Antibody Fv variants against a methyltransferase DNA-binding domain

The binder covered a largely helical face, with its adjoining loops, on the target, a methylated-DNA-[protein]-cysteine S-methyltransferase DNA binding domain-containing protein from Gammaproteobacteria. Nothing was measured: every structure and outcome here is a computed prediction.

Target sequence: MDLSSLKPQAILTTVNSIPEGRLSSYGKIAAAAGLPQNARLVGQVLKHLPKDSQIPWHRVLNAQGNISFPKDSPSYQRQQAALMNEGHPKTLSKSHFLQNIWPS

Starting Fv, numbered sequentially along each chain: VH: EVQLVQSGAEVKKPGASVKVSCKASGYTFTNDEIHWVRQAPGQGLEWIGYIFLEIGITTYRRKFQGRVTMTADTSTSTVYMELSSLRSEDTAVYYCARQSLYDSEPQGFDYWGQGTLVTVSS VL: DVQVTQSPSSLSASVGDRVTITCRSSQWLYDSDGFNGLSWYLHKPGKAPQLLIYEISKRASGVPDRFSGSGSGTDFTLTISSLQPEDFATYYCQQGSFEPVTFGQGTKVEIK

Here is the predicted structure of the unmutated complex.
């Protein structure tokens, strides 16, 4: 993955700024990175990070506050476990998502 | 206008490789995904994978892992799909198609190449 | 993998008929910011597929308004309000919300 491009770098810098215990969405990250209308690009950048990446991609959910992987997938289970390790409930409600959304 | 133009039909023997080209014009080549889809005779559409140059990634459907390689030449705005260890089951029309990554554009395969018939026969 | 299954596999219709094709996904397709990957394509022999509908209900550029899409969750519908001679083709639904991208088996619309 080529991380030297300006758009991926802006996205990753923004995601890295999400505080532990907070959440965001692909669209909010895109807007905060100066890339409105690029929610799909945010998803693609995060989806292709190395598995040992230190970028807190697990804090990024869809606009409904849900994990965007199929429930039967290893990626879903990894994200859910990472969120639970940061104190989030196993099942995320819309109200919990909105109460913890970053940027606020 | 956006156009995707593919290389011509190929006839190959089992065990050979084929490399199909897809030349893009009329837009910024690196800002999209280029997907490959095939249709074997009498069958539906089957997704193979895609290449996305902005972040230098390729993703392949599991059944093609190890046999397919997608590359690009940005100086000619051309994407290539190479399929190795060909079998008779690989006889199909192969299409390239683009997927935009901008939320304001269609979020489907809005432009397709004309298709390339690859025939694998002994 | 997320599967999409079309119904019917084929149908016969006359010019002017209302045609309805359904697509069911094996899993709820969650909305995301800019992502709802349920699309419909028209495909004629010897031609490339043509995008008709994307994001469930959005009509692609140049597609006549007799084509409409609807649905949510796992159940989706393509409707052709008044079938025209050029509409006899095979129609595919496709989900792109999850990898791998998957297509329905197709619905062939034939002249009665």

In the starting model, heavy-chain CDR3 lay over target Q37 to R40, and heavy-chain E33 and Y50 hydrogen-bonded to target Q44. The light chain reached target A39, N62 and the loop around P70. Each trial was made from, and compared with, the best design so far, called the incumbent.

Trial 1 made heavy-chain E33->W/I55->K, and computed binding went down sharply. E33 had hydrogen-bonded to target Q44, while I55 had rested against target M1, P8 and V45. The variant could not be placed reliably. A bulky ring at a polar contact and a charge in a hydrophobic patch were both plausible causes.

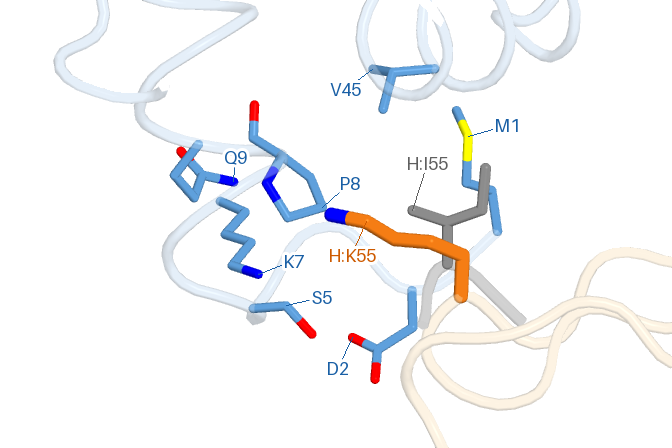
Heavy-chain I55->K laid onto the earlier pose near target M1, P8 and V45, with the old side chain gray, the new one orange and target residues blue. Each close-up shows one of several predicted models, with close polar atoms joined by dashes; the text goes by what most predictions agree on, which may be fewer bonds.

In trial 2, heavy-chain Y102->D raised computed binding and was carried forward. The tyrosine had leaned on target N38. The aspartate instead made a backbone hydrogen bond to target R40, and heavy-chain Q107 gained packing against that arginine. A small acidic residue may have let the loop settle around the positive charge.

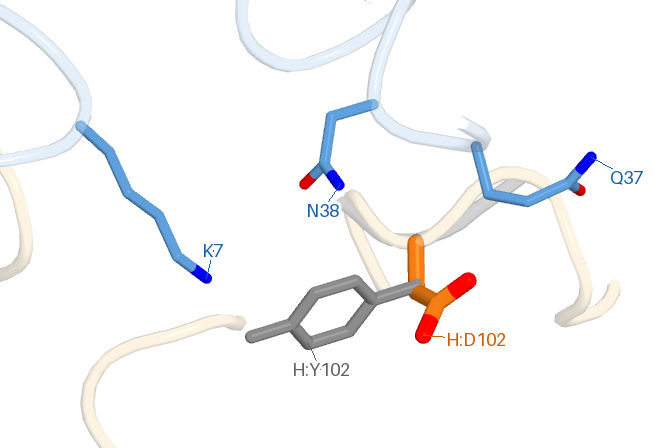
Heavy-chain Y102->D with target K7, Q37 and N38.

With light-chain Q27->T/W28->Q in trial 3, computed binding went up, giving a new incumbent. Q27 had packed against target P70 and hydrogen-bonded to the backbone of target K71, whereas T27 only grazed P70. Light-chain position 28 had no steady contact before or after. These contacts did not explain the gain, and neither mutation could be credited alone.

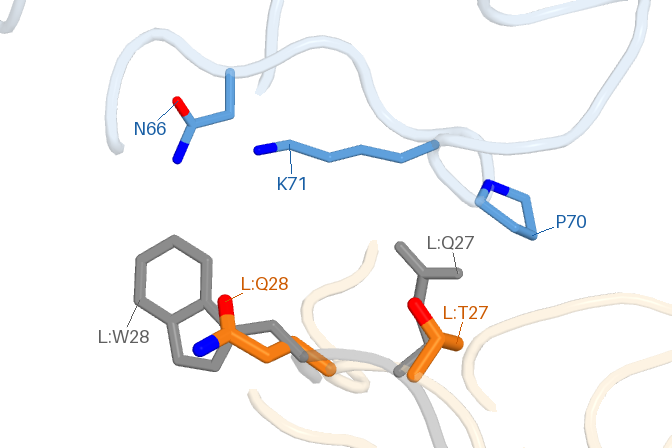
Light-chain Q27->T/W28->Q with target N66, P70 and K71.

Trial 4, light-chain G34->I, lowered computed binding. The glycine's backbone hydrogen bond to target Q64 gave way to isoleucine packing against target Y26, A39 and R40. Contacts also appeared at target H48 and S68, but light-chain D31 lost its backbone hydrogen bond to target N62. Making room for a branched side chain may have displaced the loop.

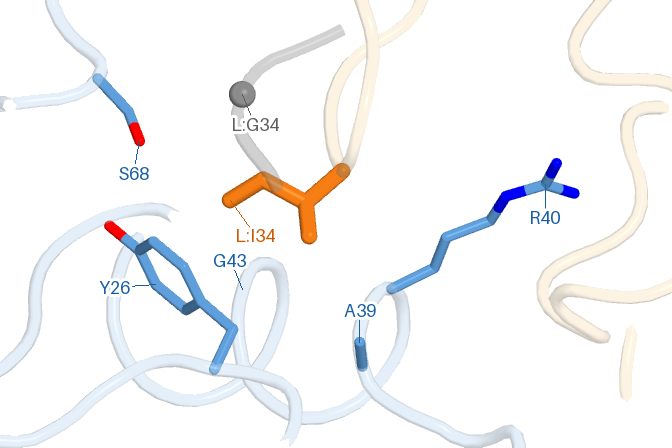
Light-chain G34->I near target Y26, A39 and R40, with the old binder laid onto the new pose.

Trial 5 introduced heavy-chain E54->D/Q107->L. Computed binding went up, and both mutations joined the incumbent. E54 had formed a salt bridge with target K7, which the shorter aspartate scarcely reached. L107, like the glutamine before it, lay against target R40. Leucine may have better suited the arginine's hydrocarbon stem, though this trial did not separate the mutations.

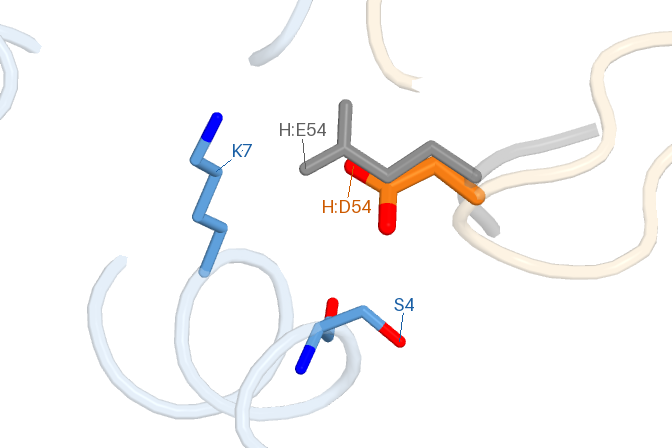
Heavy-chain E54->D with target S4 and K7.

Heavy-chain D103->G/light-chain G34->D, in trial 6, sent computed binding far down. D103 had packed along target Q37 to A39, hydrogen-bonded to the target backbone from N38 to R40 and formed a salt bridge with R40. Glycine kept only the backbone-to-backbone bond with target Q37. Light-chain position 34 traded faint contacts around target A63 for faint ones at A39 and R40, and light-chain D31 lost its bond. Carboxylates suit the exposed amides at the start of a helix, so removing this one probably hurt, but its effect was not isolated.

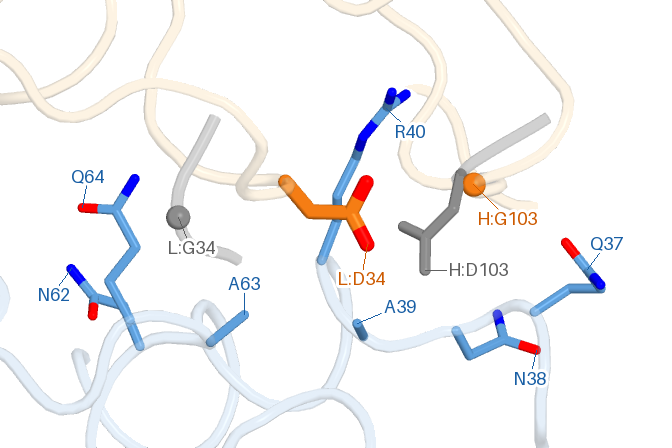
Heavy-chain D103->G/light-chain G34->D with target Q37 to R40 and N62 to Q64.

Trial 7 combined heavy-chain P106->N/light-chain D31->N, and computed binding fell steeply. P106 had only brushed target R40, and D31 had made the backbone hydrogen bond to target N62. No trustworthy pose emerged, so the new contacts were unknown. The proline's rigidity or the aspartate's charge may have mattered.

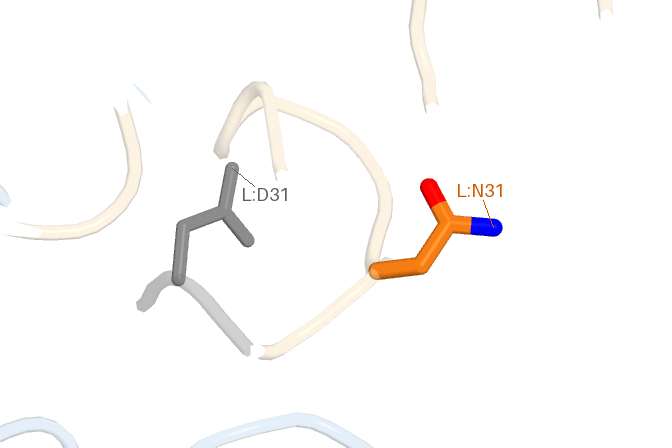
Light-chain D31->N laid onto the earlier pose, with no target residue close enough to draw.

After heavy-chain D54->S in trial 8, computed binding went down. A glancing contact with target K7 became one with target S5. Light-chain Y30 gained packing against target N66, but heavy-chain I57 came off target Q44 and light-chain D31 lost its bond. An acid near target K7 may have helped even without a salt bridge.

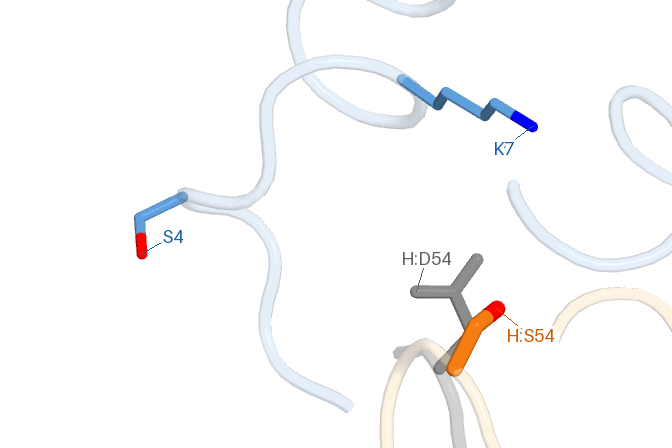
Heavy-chain D54->S with target S4 and K7.

Trial 9 tested light-chain T27->Q/E99->D and gave a large drop in computed binding. Q27 regained its packing against target P70. D99 kept the salt bridge to target K47 but lost the glutamate's packing along that lysine. Elsewhere, light-chain D31 lost its bond and light-chain F35 replaced S32 against target Y26. The shorter acid may have pulled the light chain out of position, although the restored glutamine could also have contributed.

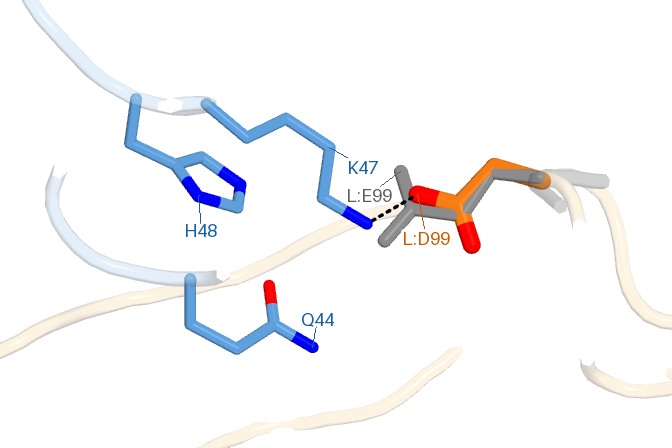
Light-chain E99->D with target Q44, K47 and H48.

In trial 10, heavy-chain D103->E/light-chain Y30->A took computed binding down a long way. E103 still held target Q37 and A39 but lost the salt bridge to target R40 and the bonds to the N38 and R40 backbone, suggesting it was too long for the site. A30, like the tyrosine, just skimmed target N62. Either mutation could have been responsible.

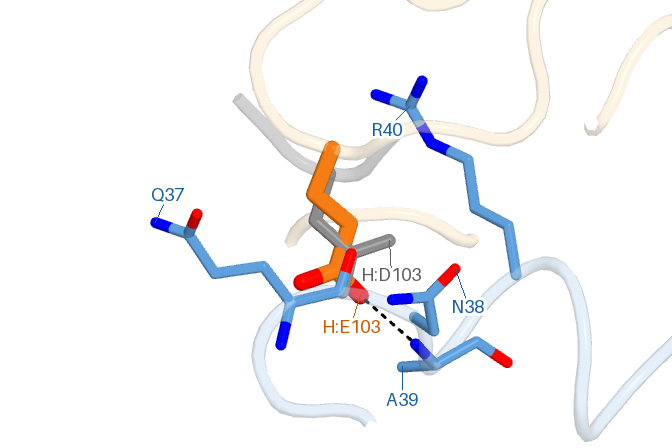
Heavy-chain D103->E with target Q37, N38, A39 and R40.

Trial 11 made light-chain Y30->T alone, and computed binding went down sharply. The tyrosine's marginal contact with target N62 disappeared, as did the light-chain D31 bond and light-chain S32 packing against target Y26. The ring may therefore have supported the loop's shape. This also cautioned against blaming trial 10 entirely on the heavy chain.

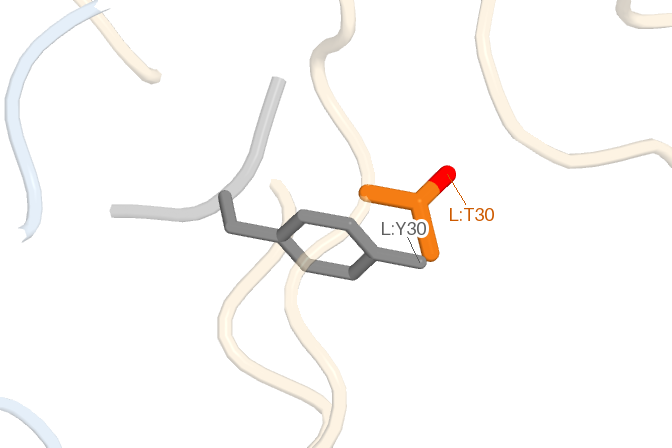
Light-chain Y30->T, with the old binder laid onto the new pose and no target residue close enough to draw.

With heavy-chain F52->L/L101->W in trial 12, computed binding fell far below the incumbent's. F52 had covered target L41, and L101 had nestled among target R40, L41 and Q44. The variant had no dependable pose. Tryptophan may have overfilled its site, or the smaller leucine may have left L41 poorly covered.

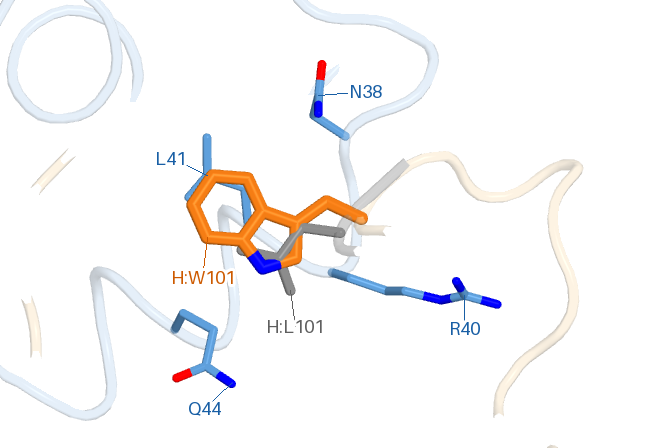
Heavy-chain L101->W with target N38, R40, L41 and Q44.

Trial 13, heavy-chain D54->E, left computed binding essentially level, and the incumbent kept D54. The aspartate had lightly touched target K7, and the glutamate did the same to target S5 and K7. Since either acid served, the gain in trial 5 was attributable to heavy-chain Q107->L.

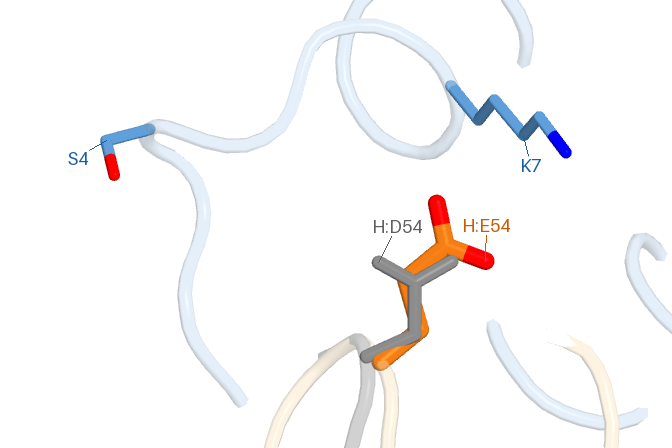
Heavy-chain D54->E with target S4 and K7.

Trial 14 paired heavy-chain L107->Y/light-chain E99->M, and computed binding dropped heavily. Y107 still lay against target R40, but M99 lost both the salt bridge and the packing with target K47. Heavy-chain I57 and light-chain D31 and S32 also lost contacts. The missing charge pair was a likely cause, though the tyrosine's bulk could not be excluded.

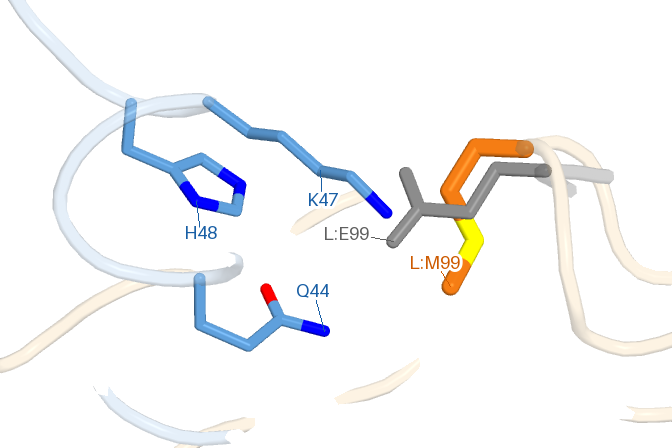
Light-chain E99->M with target Q44, K47 and H48.

For heavy-chain E105->L/light-chain F98->V, in trial 15, computed binding went down. L105 preserved the backbone hydrogen bond to target R40. F98 had spanned target F69 and P70, whereas valine reached only P70, and the same three supporting contacts were lost as in trial 14. Reduced hydrophobic cover or one less acid near R40 could have accounted for the decline.

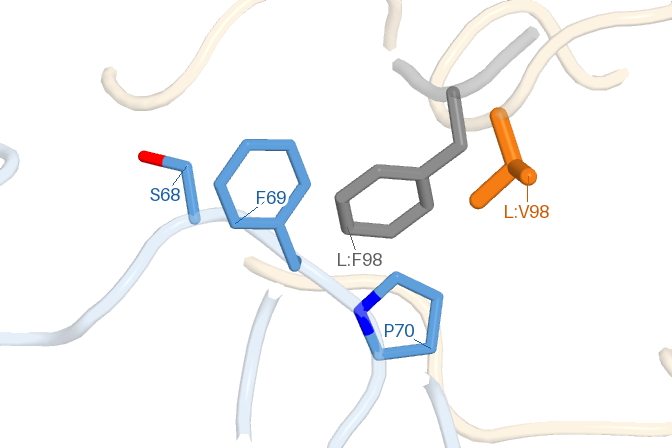
Light-chain F98->V with target S68, F69 and P70.

The best design overall came from trial 5, with computed binding far above the start. It carried heavy-chain E54->D/Y102->D/Q107->L and light-chain Q27->T/W28->Q, and its interface was predicted with confidence.

Final Fv: VH: EVQLVQSGAEVKKPGASVKVSCKASGYTFTNDEIHWVRQAPGQGLEWIGYIFLDIGITTYRRKFQGRVTMTADTSTSTVYMELSSLRSEDTAVYYCARQSLDDSEPLGFDYWGQGTLVTVSS VL: DVQVTQSPSSLSASVGDRVTITCRSSTQLYDSDGFNGLSWYLHKPGKAPQLLIYEISKRASGVPDRFSGSGSGTDFTLTISSLQPEDFATYYCQQGSFEPVTFGQGTKVEIK

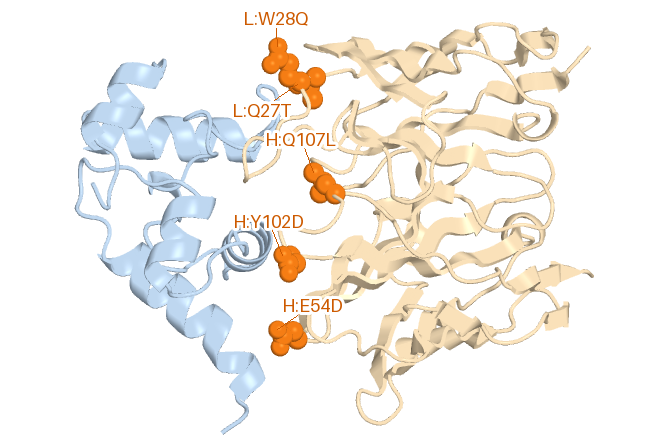
The whole final complex, with the target pale blue, the binder pale orange and side chains that differ from the start as orange spheres.

The predictions favored an acidic heavy-chain CDR3 wrapped around target R40, with D102 beside it, D103 against the start of its helix, and leucines at 101 and 107 providing packing. Only D102 and L107 were individually tied to gains. Nearby, the best design kept polar heavy-chain E33 and Y50 at target Q44 and hydrophobic heavy-chain F52 and I55 at target L41 and P8. Either acid outranked serine at heavy-chain position 54.

On the light chain, the predictions favored T27 with Q28, tyrosine at 30, glycine at 34, an aromatic F98 over target F69 and P70, and the long acid E99 at target K47. Every lower-ranked variant with a usable pose had lost the bond between light-chain D31 and target N62. The models thus argued against disturbing that loop and, on the less certain evidence of paired mutations, against removing or resizing the acids at heavy-chain 103 and light-chain 99 or placing tryptophan near target Q44.